# Substitutions in a minibinder against a globin-sensor domain protein

The target is a globin-sensor domain-containing protein from unclassified Candidatus Latescibacteria, and the sequence used may be a single domain of it. Its site is a broad, mostly helical surface that mixes hydrophobic patches with charged residues.

Target sequence: MEAIPYEVVEATWQEVAGSSVEEMIEAQKRFIAQQPNIVEFVAALSEDLGEKVAELGIYLVHLIWRVFERAGRDPAKTVSLDQVLQAFDTRQTWLVQLARIAKDIPEAEIEATDLKLKLTQPYLVRRVFEVFTGETDPELSKQDRAYLCFIMLAVIDALDQ

The starting design is a 63-residue minibinder with three helices: MKLSKEELDLIDAAVYGEPGSMSREALVERVKELRSSSPSVDLEEVESGEEYFERAVRNGRFR

Backbone model:
Amino acid sequence: MEAIPYEVVEATWQEVAGSSVEEMIEAQKRFIAQQPNIVEFVAALSEDLGEKVAELGIYLVHLIWRVFERAGRDPAKTVSLDQVLQAFDTRQTWLVQLARIAKDIPEAEIEATDLKLKLTQPYLVRRVFEVFTGETDPELSKQDRAYLCFIMLAVIDALDQ
Amino acid sequence: MKLSKEELDLIDAAVYGEPGSMSREALVERVKELRSSSPSVDLEEVESGEEYFERAVRNGRFR
Repeated sequence: MEAIPYEVVEATWQEVAGSSVEEMIEAQKRFIAQQPNIVEFVAALSEDLGEKVAELGIYLVHLIWRVFERAGRDPAKTVSLDQVLQAFDTRQTWLVQLARIAKDIPEAEIEATDLKLKLTQPYLVRRVFEVFTGETDPELSKQDRAYLCFIMLAVIDALDQ
Repeated sequence: MKLSKEELDLIDAAVYGEPGSMSREALVERVKELRSSSPSVDLEEVESGEEYFERAVRNGRFR
């Protein structure tokens, strides 16, 4: 479970940003063929949060998968729905524990507190967080962004076999 | 990994929610519904994912 380097993560973001619509559609077909359960999972949960959230969610999960593909770390086998749901359950538990700890830290001390999180993909997780913390679009509420970020953490875990 | 205040605020929102929004418990229940469905892929959900992806790419707003 080696961390994918920041350089690979950033190169993936730039490659996708520079890709034509046709190239992106063909890459998505490749992703769906390999990981239909992950696509189903993200589409189902994101759509219930709203169509705009679903557009962002499906786009982000594509980016995440492209990071694993570029690193040569994409799973050879289809990740089962049970595996995706287990990753979701694990992240749900982790988020509750983290939120409880964060409530006990005074706001003035937050940046001084080293909440060392043992993440297997810290650079990819950071890049995903940057999407959500930098977003000011009024059509994407803070709550929707928070849930979508949580869904993406589960996807990262599911792909990081 | 150190979390910024903004990242901690996102995590807090994911756990405790806000009035009038979907709760974390509702999201968990929806996941259980997915688990209880047939083990075969739901082709309508995959097709919806394809439509959302094409919209996202054509709009260009996330790139």

All structures and outcomes described here are computational predictions, with no binding measurements behind them. Each candidate is made from and compared with the working design, the best up to that point. Substituted residues belong to the binder, and the partners they contact belong to the target.

## 1. R30H, V31K

In binder helix 2, R30 forms a salt bridge with target D48, and V31 lies against L45, L85 and F88. The candidate is far inferior by the score and yields no reliable pose. Histidine probably weakens the salt bridge, while lysine brings charge into a hydrophobic patch.

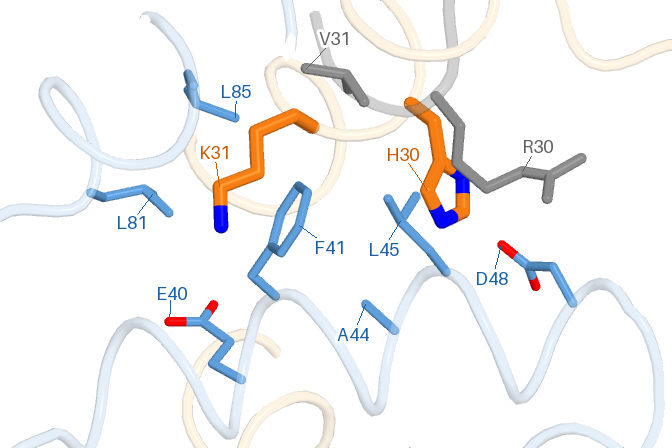
R30H and V31K overlaid on the earlier pose near target L45, D48 and L85, with old side chains gray, new ones orange and target residues blue. Here and below, any dashes link polar atoms that lie close in one sampled model; the text follows the consensus of the predictions, so the two can differ.

## 2. K2L, F53Q, R61E

K2 touches target D114 and R126, F53 sits among M24, Q28, I58, Y59 and H62, and R61 pairs with D137. By the score, the result is far inferior. Its placement is uncertain, but lost aromatic packing and a charge reversal beside D137 are plausible causes.

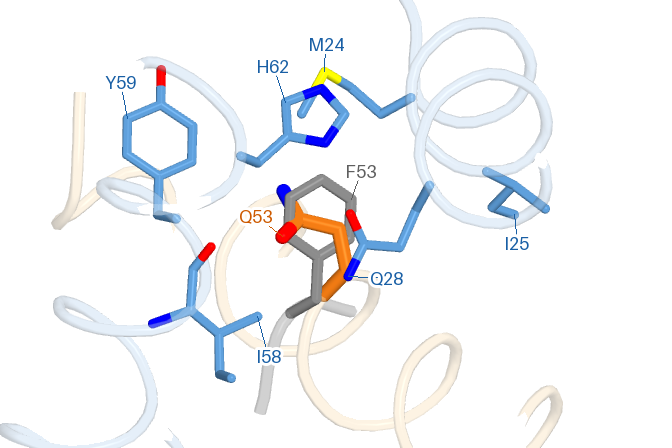
F53Q with target M24, I58, Y59 and H62.

## 3. S21Y, R30K, V57M

S21 grazes target Q143, R30 pairs with D48, and V57 meets V21, M24 and Y59. This candidate scores as inferior. Without a dependable pose, the cause remains unclear.

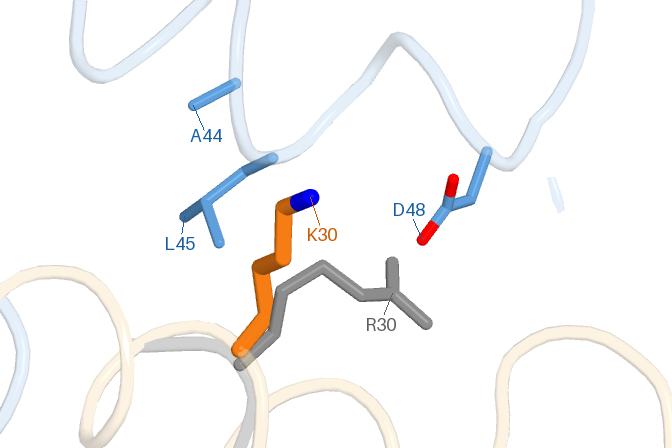
R30K beside target A44, L45 and D48.

## 4. K5I, R30I, D42S, R63Y

K5 contacts target E107 and I110, R30 pairs with D48, D42 adjoins E40, and R63 hydrogen-bonds to the S19 backbone. The score rates the combination far inferior, and the binder cannot be placed reliably. Losing the arginines' polar contacts may contribute.

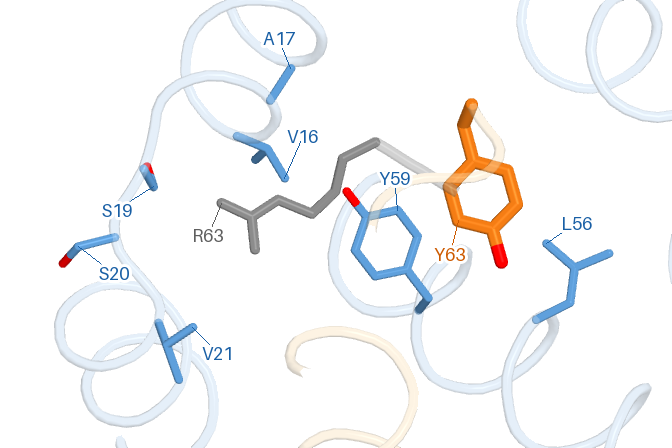
R63Y overlaid on the earlier pose near target S19 and Y59.

## 5. L3R, D42I

In the binder's N-terminal loop, L3 rests on target L98, L117 and F129, while farther along D42 adjoins E40. The pair is far inferior by the score. No trustworthy pose emerges, possibly because arginine suits the hydrophobic surroundings of position 3 poorly.

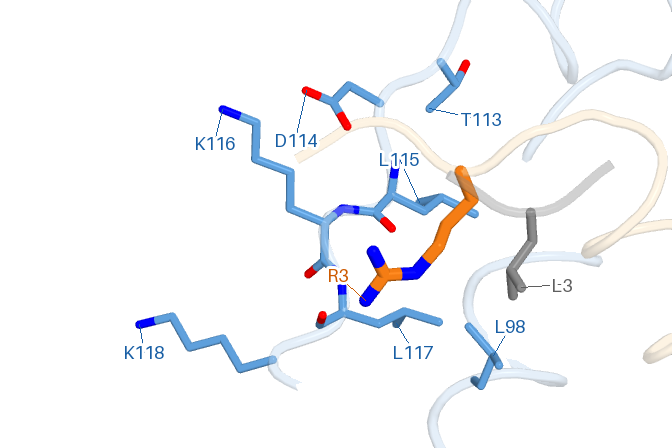
L3R overlaid on the earlier pose near target L98 and L117.

## 6. I11P, L27F, R61F

I11 touches target L95, L98 and A99, L27 touches L45, F88, Y147 and F150, and R61 pairs with D137. The candidate scores as far inferior, with its geometry unresolved. Proline likely disrupts helix 1, though crowding by phenylalanine or the lost charge could also matter.

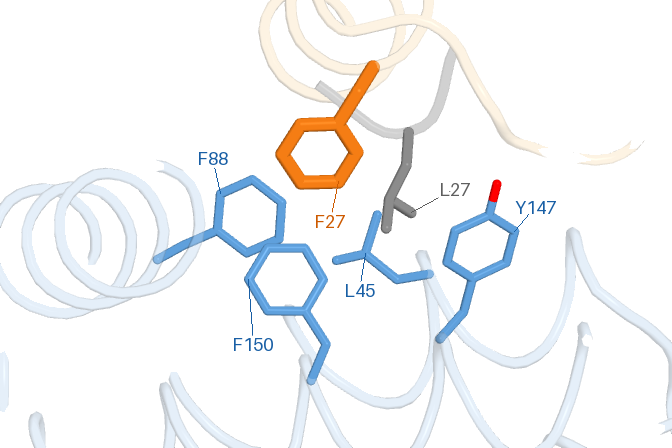
L27F overlaid on the earlier pose among target L45, F88, Y147 and F150.

## 7. S4Y, Y52G

S4 has no lasting target contact, whereas Y52 hydrogen-bonds to E47 and lies along E51, A54, E55 and I58. The result is inferior by the score, and its pose is uncertain. Glycine removes the ring and may also loosen helix 3.

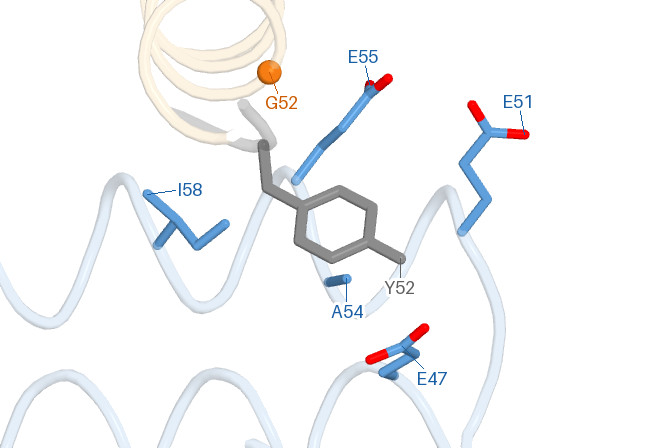
Y52G with target E47, E55 and I58.

## 8. L3E, R30Q, V31L, E45D

L3 and V31 occupy hydrophobic patches around target L98 and L45, respectively, R30 pairs with D48, and E45 touches E40 and A44. By the score this set is far inferior. The complex is poorly defined, with charge at position 3 and the lost R30 salt bridge as possible reasons.

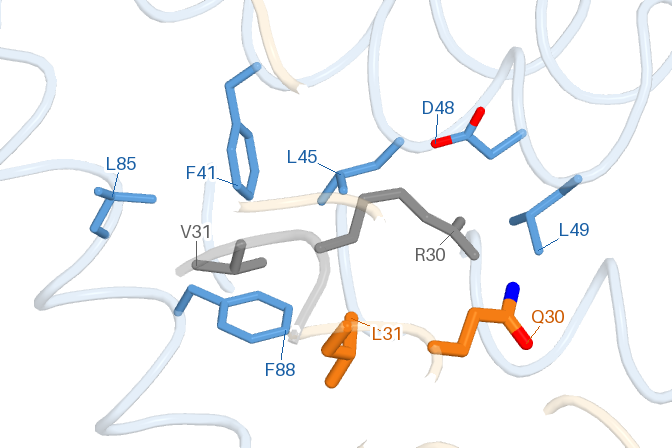
R30Q and V31L overlaid on the earlier pose near target L45, D48 and F88.

## 9. K5R, A14F, A56M

K5 touches target E107 and I110, A14 faces A146, and A56 faces E55 and Y59. The candidate proves inferior by the score. F14 additionally reaches Q92, L95, Y147 and F150, and M56 keeps the same partners, but R5 loses steady contact and binder V15 leaves target L95. The added bulk may displace neighboring contacts.

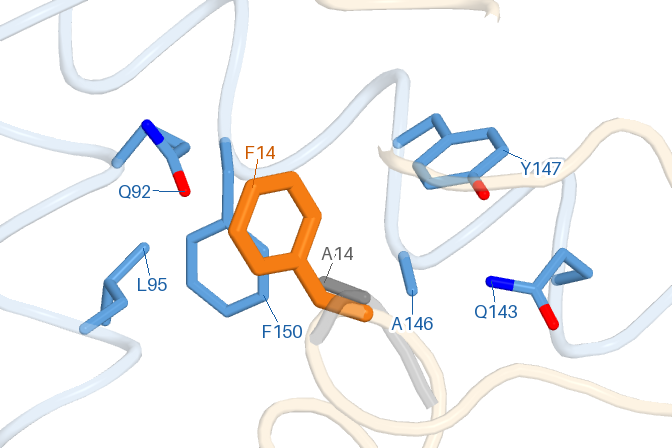
A14F with target L95, A146, Y147 and F150.

## 10. E7D, R24L

E7 pairs with target R126 and touches F129, while R24 lies against Y147. The pair is superior by the score and replaces the start as the working design. D7 keeps its partners, and L24 meets F150 while retaining a backbone hydrogen bond to Y147. Leucine plausibly suits this aromatic patch better, although neither substitution is tested alone.

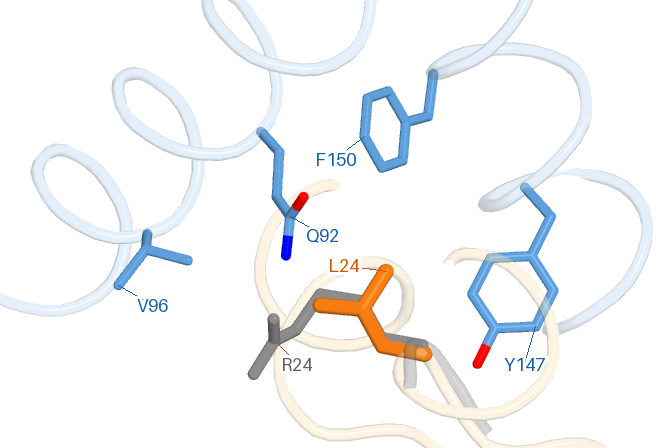
R24L near target Y147 and F150.

## 11. A13V, M22P, V41P, E45K

A13 contacts target K142 and Q143, M22 contacts L49 and Y147, V41 touches P36 and E40, and E45 sits near the like-charged E47. Scoring as superior, this candidate becomes the working design. V13 adds A146, the prolines each keep part of the earlier contacts, and K45 forms a salt bridge with E47. Turning repulsion into attraction is a likely contributor.

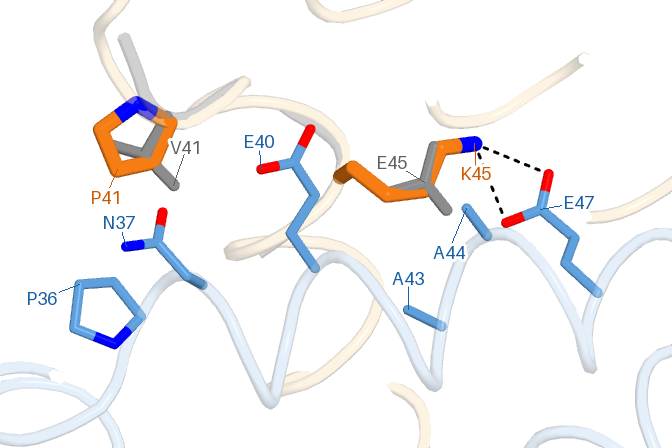
V41P and E45K with target P36, E40 and E47.

## 12. K5I, A56R, V57L

K5 touches target E107, A56 faces E55 and Y59, and V57 meets V21, M24 and Y59. The outcome is far inferior by the score. I5 adds I110, but R56 moves to A54 and I58, and L57 to I25 and Q28. The larger side chains appear to push helix 3 out of position.

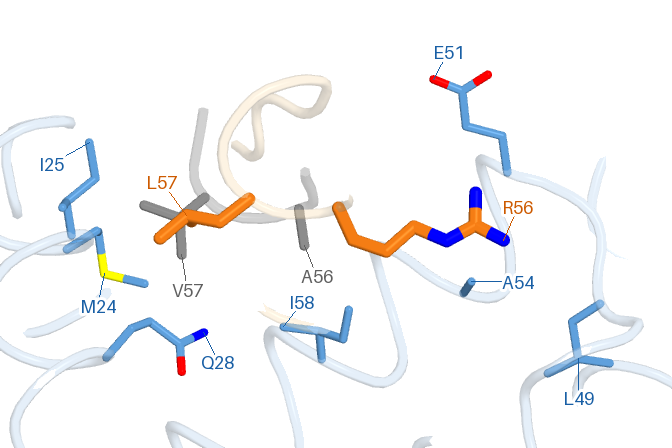
A56R and V57L near target I25, Q28, A54 and I58, with the old binder overlaid on the new pose.

## 13. L10T, P41V

L10 lies against target F129, R145, A146 and C149, and P41 against P36. The score marks this candidate as inferior. V41 retains P36, while T10 loses R145. Smaller and more polar, threonine probably fills this site less well than leucine.

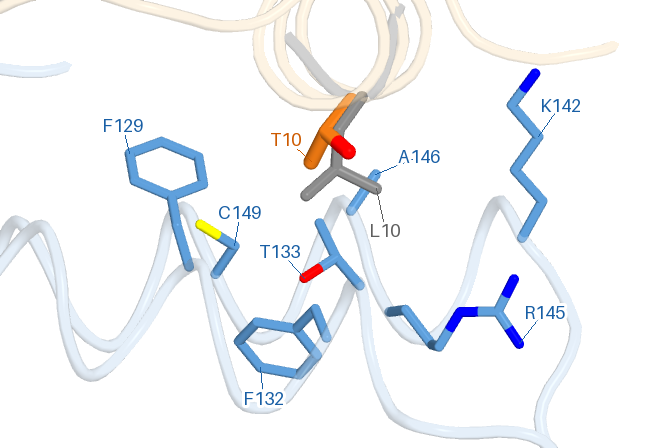
L10T with target F129, R145, A146 and C149.

## 14. D12I, K32R, F62Y

D12 only brushes target K103, K32 touches L85, and F62 rests on E55, L56 and Y59. The candidate is superior by the score, and all three substitutions are carried forward. I12 covers A99, A102 and K103, R32 gains a salt bridge with D89, and Y62 keeps the same partners. Binder M1 and L3 also gain backbone hydrogen bonds to target L117 and L115. Any of these additions may help.

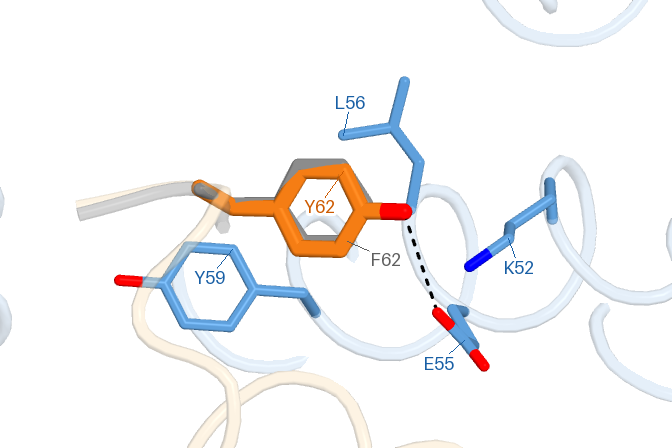
F62Y beside target E55, L56 and Y59.

## 15. L24I, L27I, K45Y, G49V

L24 now sits among target F88, Y147, F150 and I151, L27 touches Y147, K45 pairs with E47, and G49 skims V39 and I58. Together the substitutions are inferior by the score. I27 adds L45 and V49 meets I32, V39 and I58, but I24 packs only against F150 and Y45 lacks the salt bridge. The losses seem to outweigh the gains.

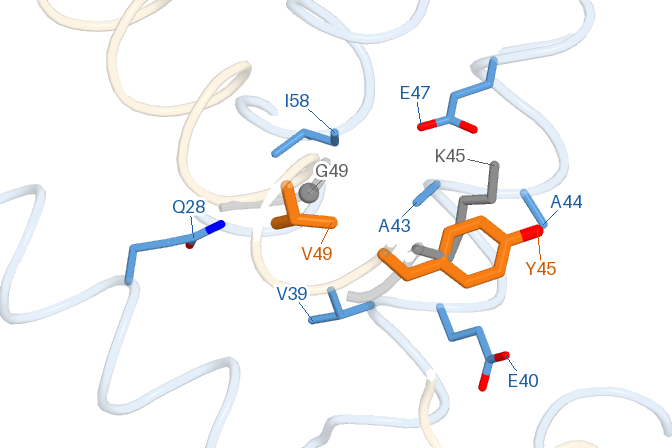
K45Y and G49V with target V39, E47 and I58.

## 16. A26E, E50R

A26 makes no consistent target contact, and E50 touches I32. By the score the pair is superior, and it becomes the working design. E26 remains free of steady contact and R50 still touches I32, so the contacts do not explain the gain.

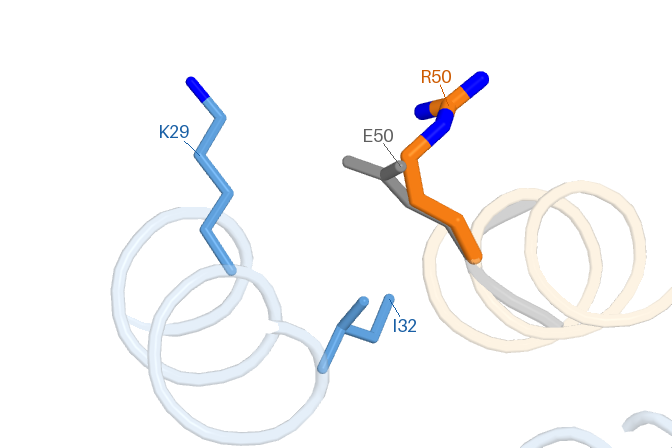
E50R near target K29 and I32.

## 17. I11Y, D42H

I11 contacts target L95 and F129, and D42 makes a backbone hydrogen bond to E40. This candidate scores as far inferior. H42 keeps that bond and Y11 adds L98 and L153, but binder L10 loses target F129. Tyrosine may be too large here, though a cost from replacing D42 cannot be excluded.

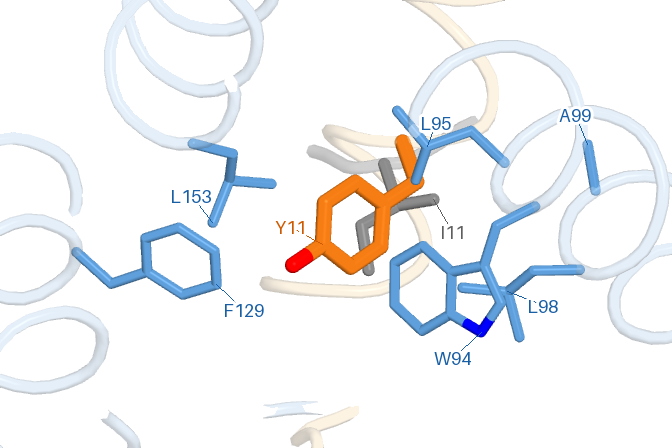
I11Y among target L95, L98, F129 and L153.

## 18. P41V, Y62F

P41 touches target P36, and Y62 rests on E55, L56 and Y59. The score is essentially unchanged, and the working design stays. Both restored residues keep these contacts, suggesting that the gains in candidates 11 and 14 come mainly from their other substitutions, and the loss in candidate 13 from L10T.

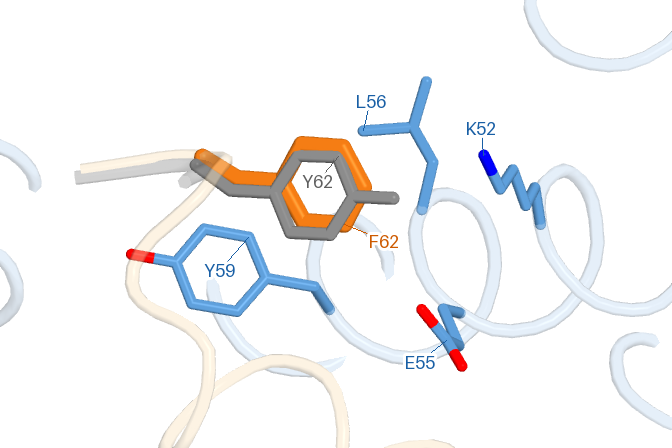
Y62F beside target E55, L56 and Y59.

## 19. L3Y, L8E, Y62F

L3 contacts target L98 and the L115–L117 loop, L8 touches L115, and Y62 meets E55, L56 and Y59. The result is inferior by the score. F62 keeps those partners, but Y3 now contacts L98 and F129, E8 contacts A102, and the backbone hydrogen bonds to L115 and L117 disappear. Release of this target loop is the likely cost.

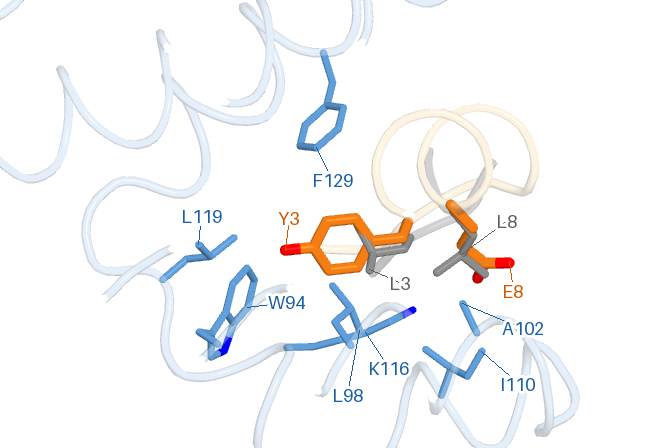
L3Y and L8E with target L98, A102 and F129.

## Final design

Candidate 16 is the best overall and is far superior to the start by the score. It carries E7D, D12I, A13V, M22P, R24L, A26E, K32R, V41P, E45K, E50R and F62Y, and its interface is predicted with confidence.

Final sequence: MKLSKEDLDLIIVAVYGEPGSPSLEELVERVRELRSSSPSPDLEKVESGREYFERAVRNGRYR

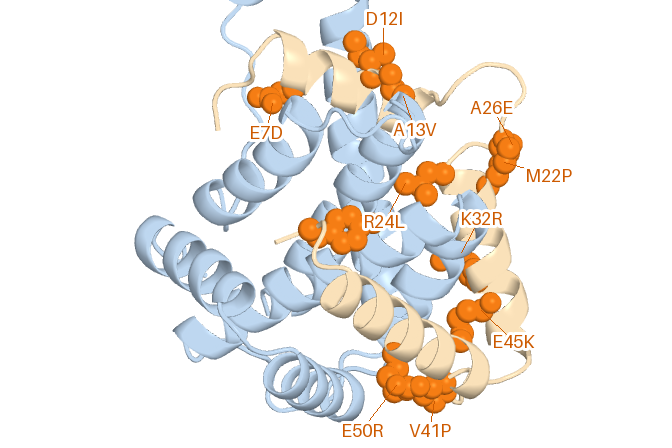
The final complex, with the target pale blue, the binder pale orange and side chains that differ from the start as orange spheres.

## What the target wants from a binder

Because every candidate combines substitutions, preferences at single positions are inferred. The predictions favor aliphatic side chains on the target's hydrophobic surfaces: binder L3 and L8 at target L115, L10 and I11 at F129, I12 at A99, and L24 among F88, Y147 and F150. They favor keeping binder aromatics Y52 and F53 against the target helix bearing I58, with either phenylalanine or tyrosine at position 62. Complementary charges accompany the gains, with binder D7 facing target R126, R32 facing D89, and K45 facing E47.

The predictions disfavor charge at binder positions 3, 8 and 31, proline or tyrosine at 11, and larger side chains at 14, 56 and 57, even where bulk adds contacts. Every candidate replacing binder R30 or D42 also fares worse, so keeping both is the cautious choice, although the final contacts do not show why.